How does a small protein take hold of a helical surface that is mostly oily, rich in phenylalanine, and dotted with lysine and arginine? It has to cover the rings closely and still accommodate the charges. That was the problem posed by our target, an ANK_REP_REGION domain-containing protein from Bruchini, of which this sequence may be a single domain. All the structures and binding effects here came from computation, and none was measured.

The target: MATFTPHTEKGRKELKETYFSAVNQGNLHLVTECLRRGQDPNSILDDSAALHIAAEKGDIGLGYILTADERTNVDIRMPSNRRTPLMLATQNERREFVQFLIKRGADSNCSAHNGYTALHIAVKIKCFGIVYDLVNSGANVRLFLTSFFQVFLTKIFS

The starting binder, 85 residues long: MDREEIKDLLEPFIIVADVLIEREERKRKPNPVIIRRLELLKKAMKKLADDDESDIKEIIKKIIKAGKKLQELLDEIEEEKKKEE

This is the structural model for those sequences.
Amino acid sequence: MATFTPHTEKGRKELKETYFSAVNQGNLHLVTECLRRGQDPNSILDDSAALHIAAEKGDIGLGYILTADERTNVDIRMPSNRRTPLMLATQNERREFVQFLIKRGADSNCSAHNGYTALHIAVKIKCFGIVYDLVNSGANVRLFLTSFFQVFLTKIFS
Amino acid sequence: MDREEIKDLLEPFIIVADVLIEREERKRKPNPVIIRRLELLKKAMKKLADDDESDIKEIIKKIIKAGKKLQELLDEIEEEKKKEE
């Protein structure tokens, strides 16, 4: 236990820096090693957790390694805007990563700071395949349609 | 509100209708009544999106009616899904 986890603040900081360097490089072996040494997979650096970075890039291998760690919050939110990995994968049209996250139990109904869910993002960018995947995973289609209908009514009567 | 804004507001509904049609078609026991109703609603929404001749107020009334019909159809689809469980 002590030999795997740094016991000083300096050591923990260095492990985190190594971890995020490895995440950004796609160095799956080093990411795995950092997690084994006790690195918290839910750590945030520059507004992102590792799973956000994997989702943005569509890096399935990194996604697999991160979500295999039981501590990983699949729905971890970016501090600035509360976006989840599912929203980032959707925005960047990473359909395979969207499907991967759904299989790992991602909540397709999480909303960002602006109230948008992954389904709102998918429809806005007109990505039919991701819309299909989200609807099949239980995204709230009724609520989504109601929100668009309310925007429509507001424009008409404003 | 201009006609381009109407097209932009209707497109999300059309996309969702298309997705629901594909999902129903891929079911073990597709319900052809649900598929036909979704297709008719999609066609009506496309017609409204492309309508350059009608009065805007009449288009708006039809959009409200179509939106209500889609929500009712979603309720029926959800009820049928529960029966299959």

The binder met the target mainly through its first and third helices. Helix 1 ran from the target's F152 and F148, past V123 and K126, to F128, Y132 and V135. Helix 3 followed the target's stretch from V141 to I156. Each round made one change to the template, meaning the best design up to that point.

## Round 1: P12F

According to the prediction, P12F made the binder worse at holding the target. In helix 1, the binder's P12 had rested against the target's V123 and F148. Phenylalanine might seem a natural partner for those two, but the variant could not be placed with confidence. Perhaps a broad, rigid ring did not fit there.

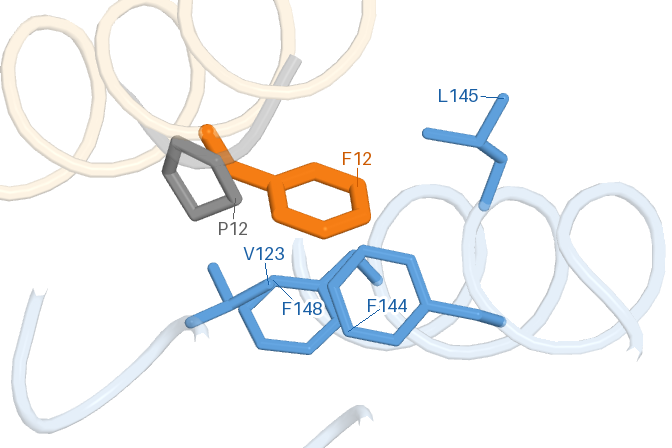
P12F laid onto the earlier design's pose, with the old side chain gray, the new one orange, and the target's V123, F144, L145 and F148 blue. The close-ups each come from a single predicted structure, whose polar contacts are dashed; some don't hold up in repeat predictions, and the text doesn't count them.

## Round 2: P12L

The P12L variant lost a great deal of predicted affinity. Again, no reliable arrangement replaced proline's contacts with V123 and F148. Leucine is smaller than phenylalanine and fared worse, so size alone was an unlikely explanation. The spot may simply have been unsuited to bulky, wholly nonpolar groups.

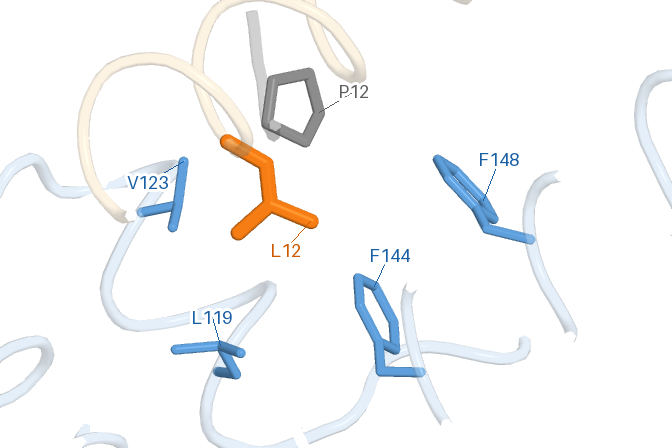
P12L beside the target's L119, V123, F144 and F148.

## Round 3: D75E

Against the template, D75E was computed to be about equivalent. D75, in helix 3, had formed a salt bridge with the target's R142. The longer glutamate only grazed that arginine, but the binder's E78 took up the bridge. One acid apparently stood in for another, and we kept D75.

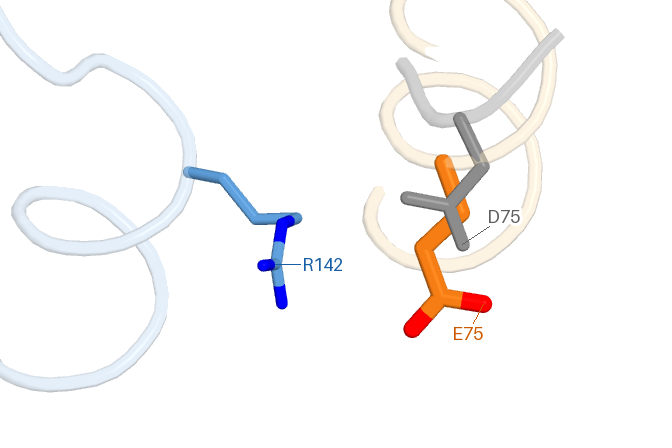
D75E with the target's R142.

## Round 4: V19I

For V19I, predicted binding went sharply downward. V19, in helix 1, had nestled among the target's F128, V131, Y132 and V135. Isoleucine adds just one carbon, yet it left the binder's position uncertain. That suggested a pocket valine already filled.

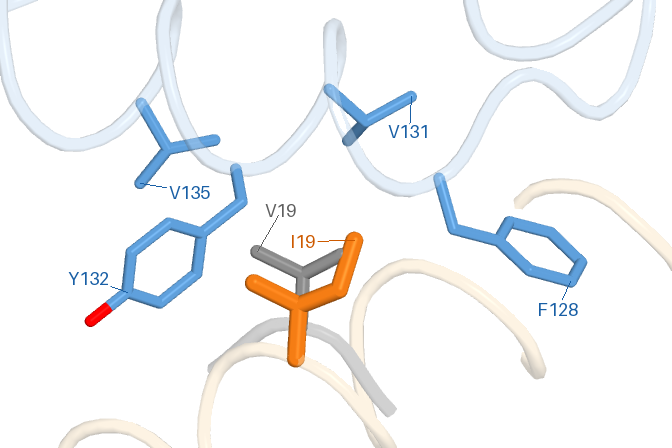
V19I among the target's F128, V131, Y132 and V135.

## Round 5: M1F

By the prediction, M1F left the binder no better or worse at holding the target. At the binder's N-terminus, the ring touched the same target residues as methionine had: F152, K155 and I156. Elsewhere, the binder's R23 lost touch with the target's N136. With no new partners gained, the loose end seemed indifferent to which greasy group it carried. M1 stayed.

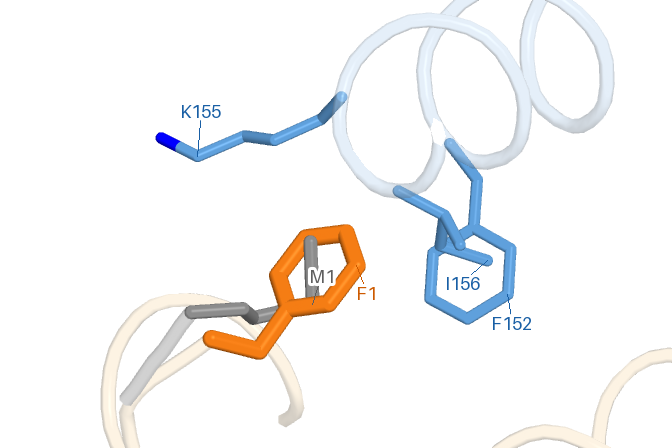
M1F near the target's F152, K155 and I156.

## Round 6: Q71N

The Q71N variant roughly kept its predicted affinity. Q71, in helix 3, had made a hydrogen bond to the target's T146. The shorter asparagine gave that up and merely brushed R142, while the binder's I64 lost contact with the target's F149. The hydrogen bond was probably worth little, as is common where water can take its place. The template stood.

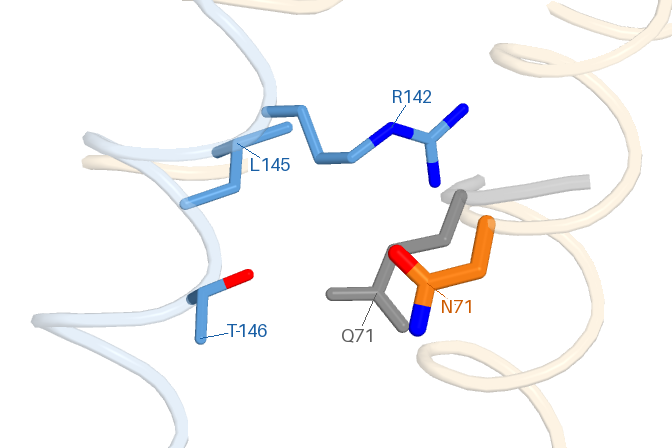
Q71N near the target's R142, L145 and T146.

## Round 7: L9F

Next to the template, L9F was stronger in the prediction. Leucine, early in helix 1, had reached only the target's F152. Phenylalanine kept that contact and added F148 and F149. Aromatic rings pack well together, and this one plausibly covered oily surface that leucine had left open. L9F became the template.

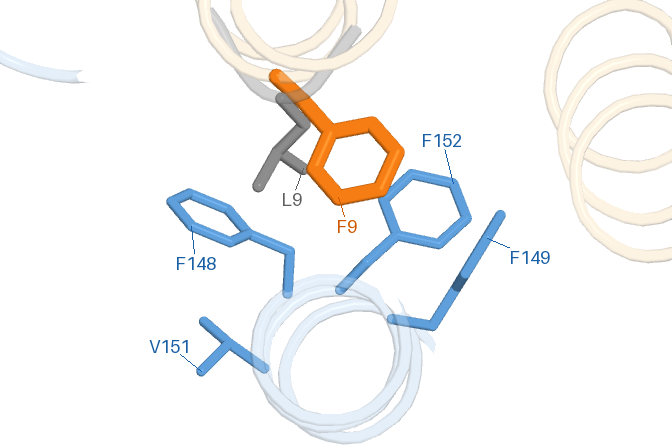
L9F with the target's F148, F149, V151 and F152.

## Round 8: I15V

With I15V, the direction of predicted binding was downward. In the new template, I15 of helix 1 lay against the target's K126 and F128. Remember that lysine has a long hydrocarbon stem, which a nonpolar neighbour can lean on. Valine gave no trustworthy model of the complex, possibly because it was too short to fill that space.

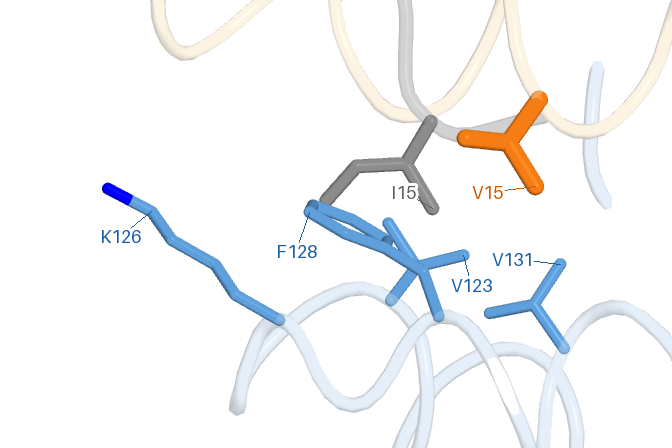
I15V near the target's V123, K126, F128 and V131.

## Round 9: F13L

F13L, the prediction said, made little difference to the binder's hold. F13, in helix 1, had touched the target's L145, F148 and F149. Leucine let go of L145 but retained both rings, so a smaller hydrophobic group seemed sufficient. Without a gain, we kept F13.

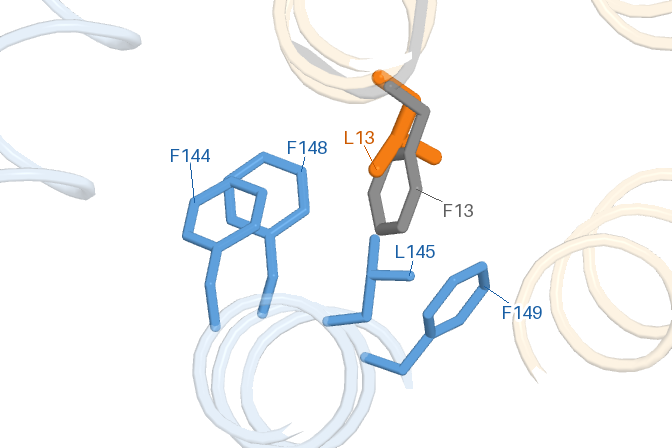
F13L near the target's F144, L145, F148 and F149.

## Round 10: I64M

The I64M variant held on to about the same computed affinity. In the template, I64 of helix 3 touched only the target's L153. Flexible methionine reached F149 and F152 as well, and the binder's I15 picked up the target's V131. Those added contacts do not explain the flat result, so touching more is no guarantee. I64 remained.

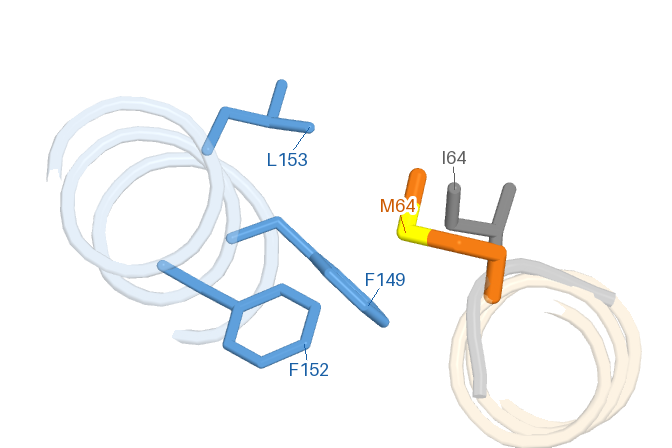
I64M with the target's F149, F152 and L153.

## Round 11: I15A

Compared with the template, I15A was predicted to be far weaker. Alanine removed most of the side chain that had met the target's K126 and F128, and no dependable placement emerged. Put that beside valine: the more we trimmed, the worse it got, which suggested that isoleucine's bulk supported this part of the interface.

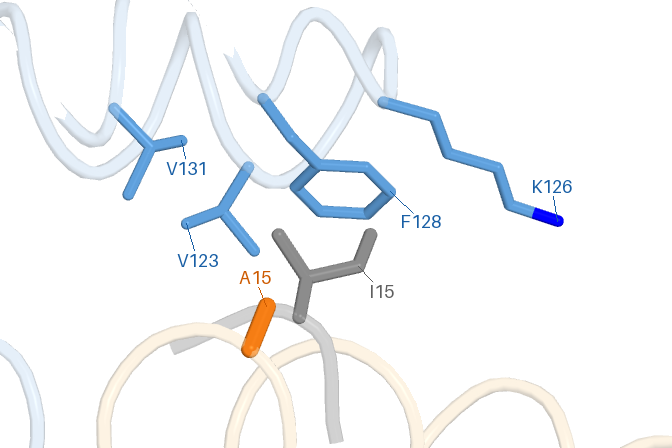
I15A near the target's V123, K126, F128 and V131.

## Round 12: Q71F

For Q71F, modelled binding moved upward. In this template, Q71 only skimmed the target's R142 and L145. Phenylalanine settled against both, and against T146 and F149. Helix 1 gained too, with the binder's P12 meeting F144, I15 meeting V131, and V16 meeting L145.

Since one amide had been as good as the other here, the benefit likely came from covering nonpolar surface with a ring, which can also lie comfortably against arginine. The template now carried L9F+Q71F.

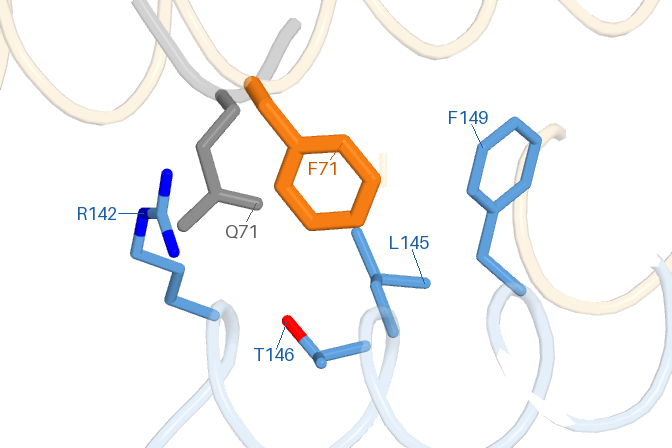
Q71F with the target's R142, L145, T146 and F149.

## Round 13: D18Q

According to the prediction, D18Q neither tightened nor loosened the binder's hold. Aspartate and glutamine both leaned from helix 1 onto the target's F128. The charge had no salt-bridge partner on the target, which may be why removing it mattered so little. We kept D18.

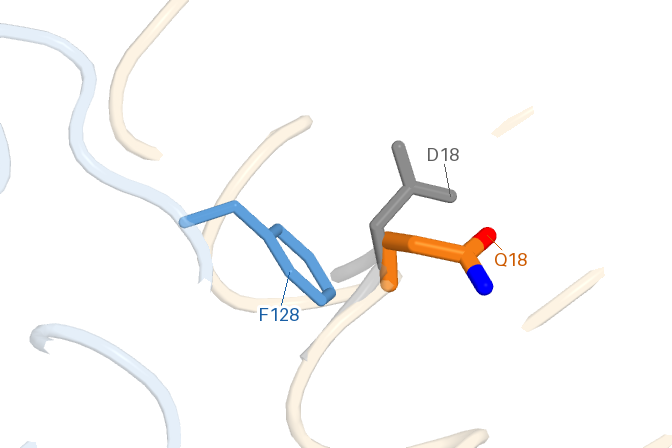
D18Q beside the target's F128.

## Round 14: V19I

The V19I variant, now made on L9F+Q71F, lost much of its predicted affinity. This time we could see the contacts. Where valine had met the target's F128, V131, Y132 and V135, isoleucine retained only V135. The binder's D18 came off F128, E22 came off Y132, and I15 traded V131 for F128. The extra carbon appeared to wedge this stretch of helix away from the target.

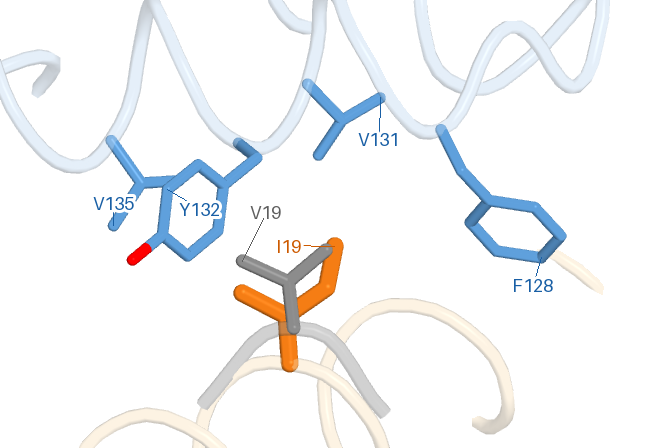
V19I, on the L9F+Q71F template, with the target's F128, V131, Y132 and V135.

## Round 15: I60M

I60M and the template were essentially equivalent in the prediction. From helix 3, both side chains touched the target's F152 and I156. Branched or straight, a hydrophobic group of this size seemed to serve, and I60 stayed.

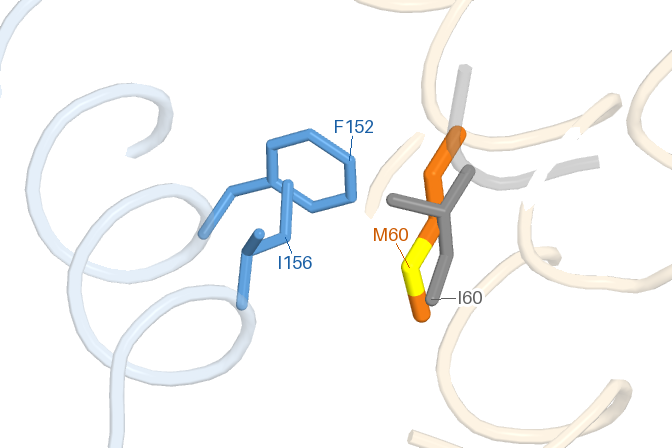
I60M with the target's F152 and I156.

## Round 16: R26H

For R26H, predicted binding showed no clear direction. R26, at the far end of helix 1, had lain against the target's Y132, and the shorter histidine hardly reached it. That peripheral contact presumably contributed little. The template was unchanged.

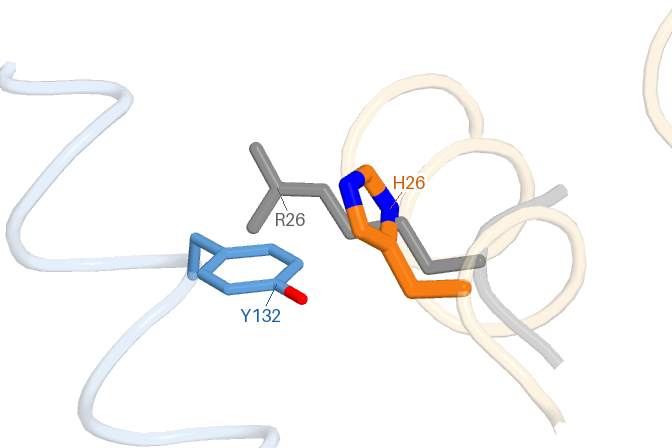
R26H near the target's Y132.

## Round 17: P12Q

According to the prediction, P12Q made the binder far better at holding the target. Proline had touched the target's V123, F144 and F148. Glutamine gave up F144, kept the other two, and reached K124 and K126. New salt bridges joined the binder's D8 to K126 and E78 to R142. The binder's V16 gained V123, while both it and F13 left L145.

Why glutamine, when leucine and phenylalanine had done badly on the starting design? Its slender stem could lie along the nonpolar surface while its polar tip suited the lysine-lined edge. Replacing proline also restores a backbone hydrogen-bond donor, but the other two would have done that as well. Side-chain character was the likelier reason, though the template had also changed in between. P12Q was carried forward.

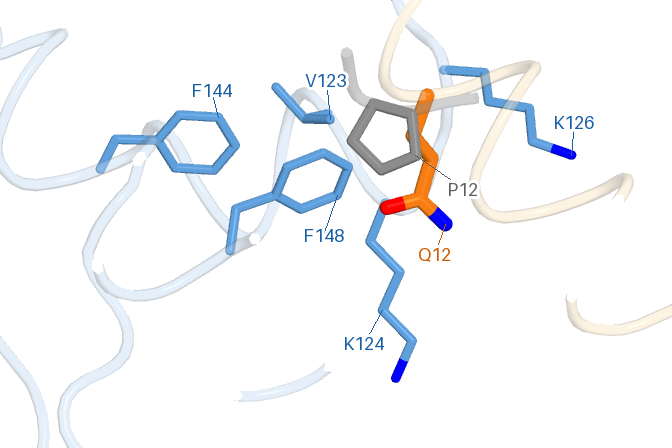
P12Q with the target's V123, K124, K126, F144 and F148.

## What the predictions favored

The best design overall was L9F+P12Q+Q71F, predicted to bind far better than the start, with a confidently modelled interface.

Its sequence: MDREEIKDFLEQFIIVADVLIEREERKRKPNPVIIRRLELLKKAMKKLADDDESDIKEIIKKIIKAGKKLFELLDEIEEEKKKEE

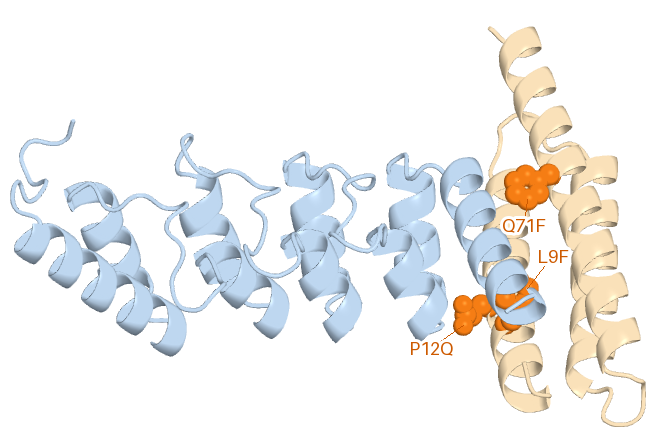
The final complex, with the target pale blue, the binder pale orange, and the changed side chains F9, Q12 and F71 as orange spheres.

So what did this target want? The predictions favored aromatic rings at binder position 9, against the target's F148, F149 and F152, and at position 71, against R142 and L145. At position 12 they favored slim, polar-tipped glutamine, between the target's V123 and F148 and its lysines K124 and K126. They favored a close fit along the rest of helix 1, with isoleucine at 15 and valine at 19.

In the final model, the binder's D8 and E11 paired with the target's K126, and D75 and E78 with R142, although no round tested removing those charges. Binder positions 1, 13, 60 and 64 accepted another hydrophobic residue without predicted gain, and 18 and 26 tolerated another polar one. The changes to avoid, by these predictions, were bulky nonpolar groups at 12, a shorter side chain at 15, and even isoleucine's one extra carbon at 19.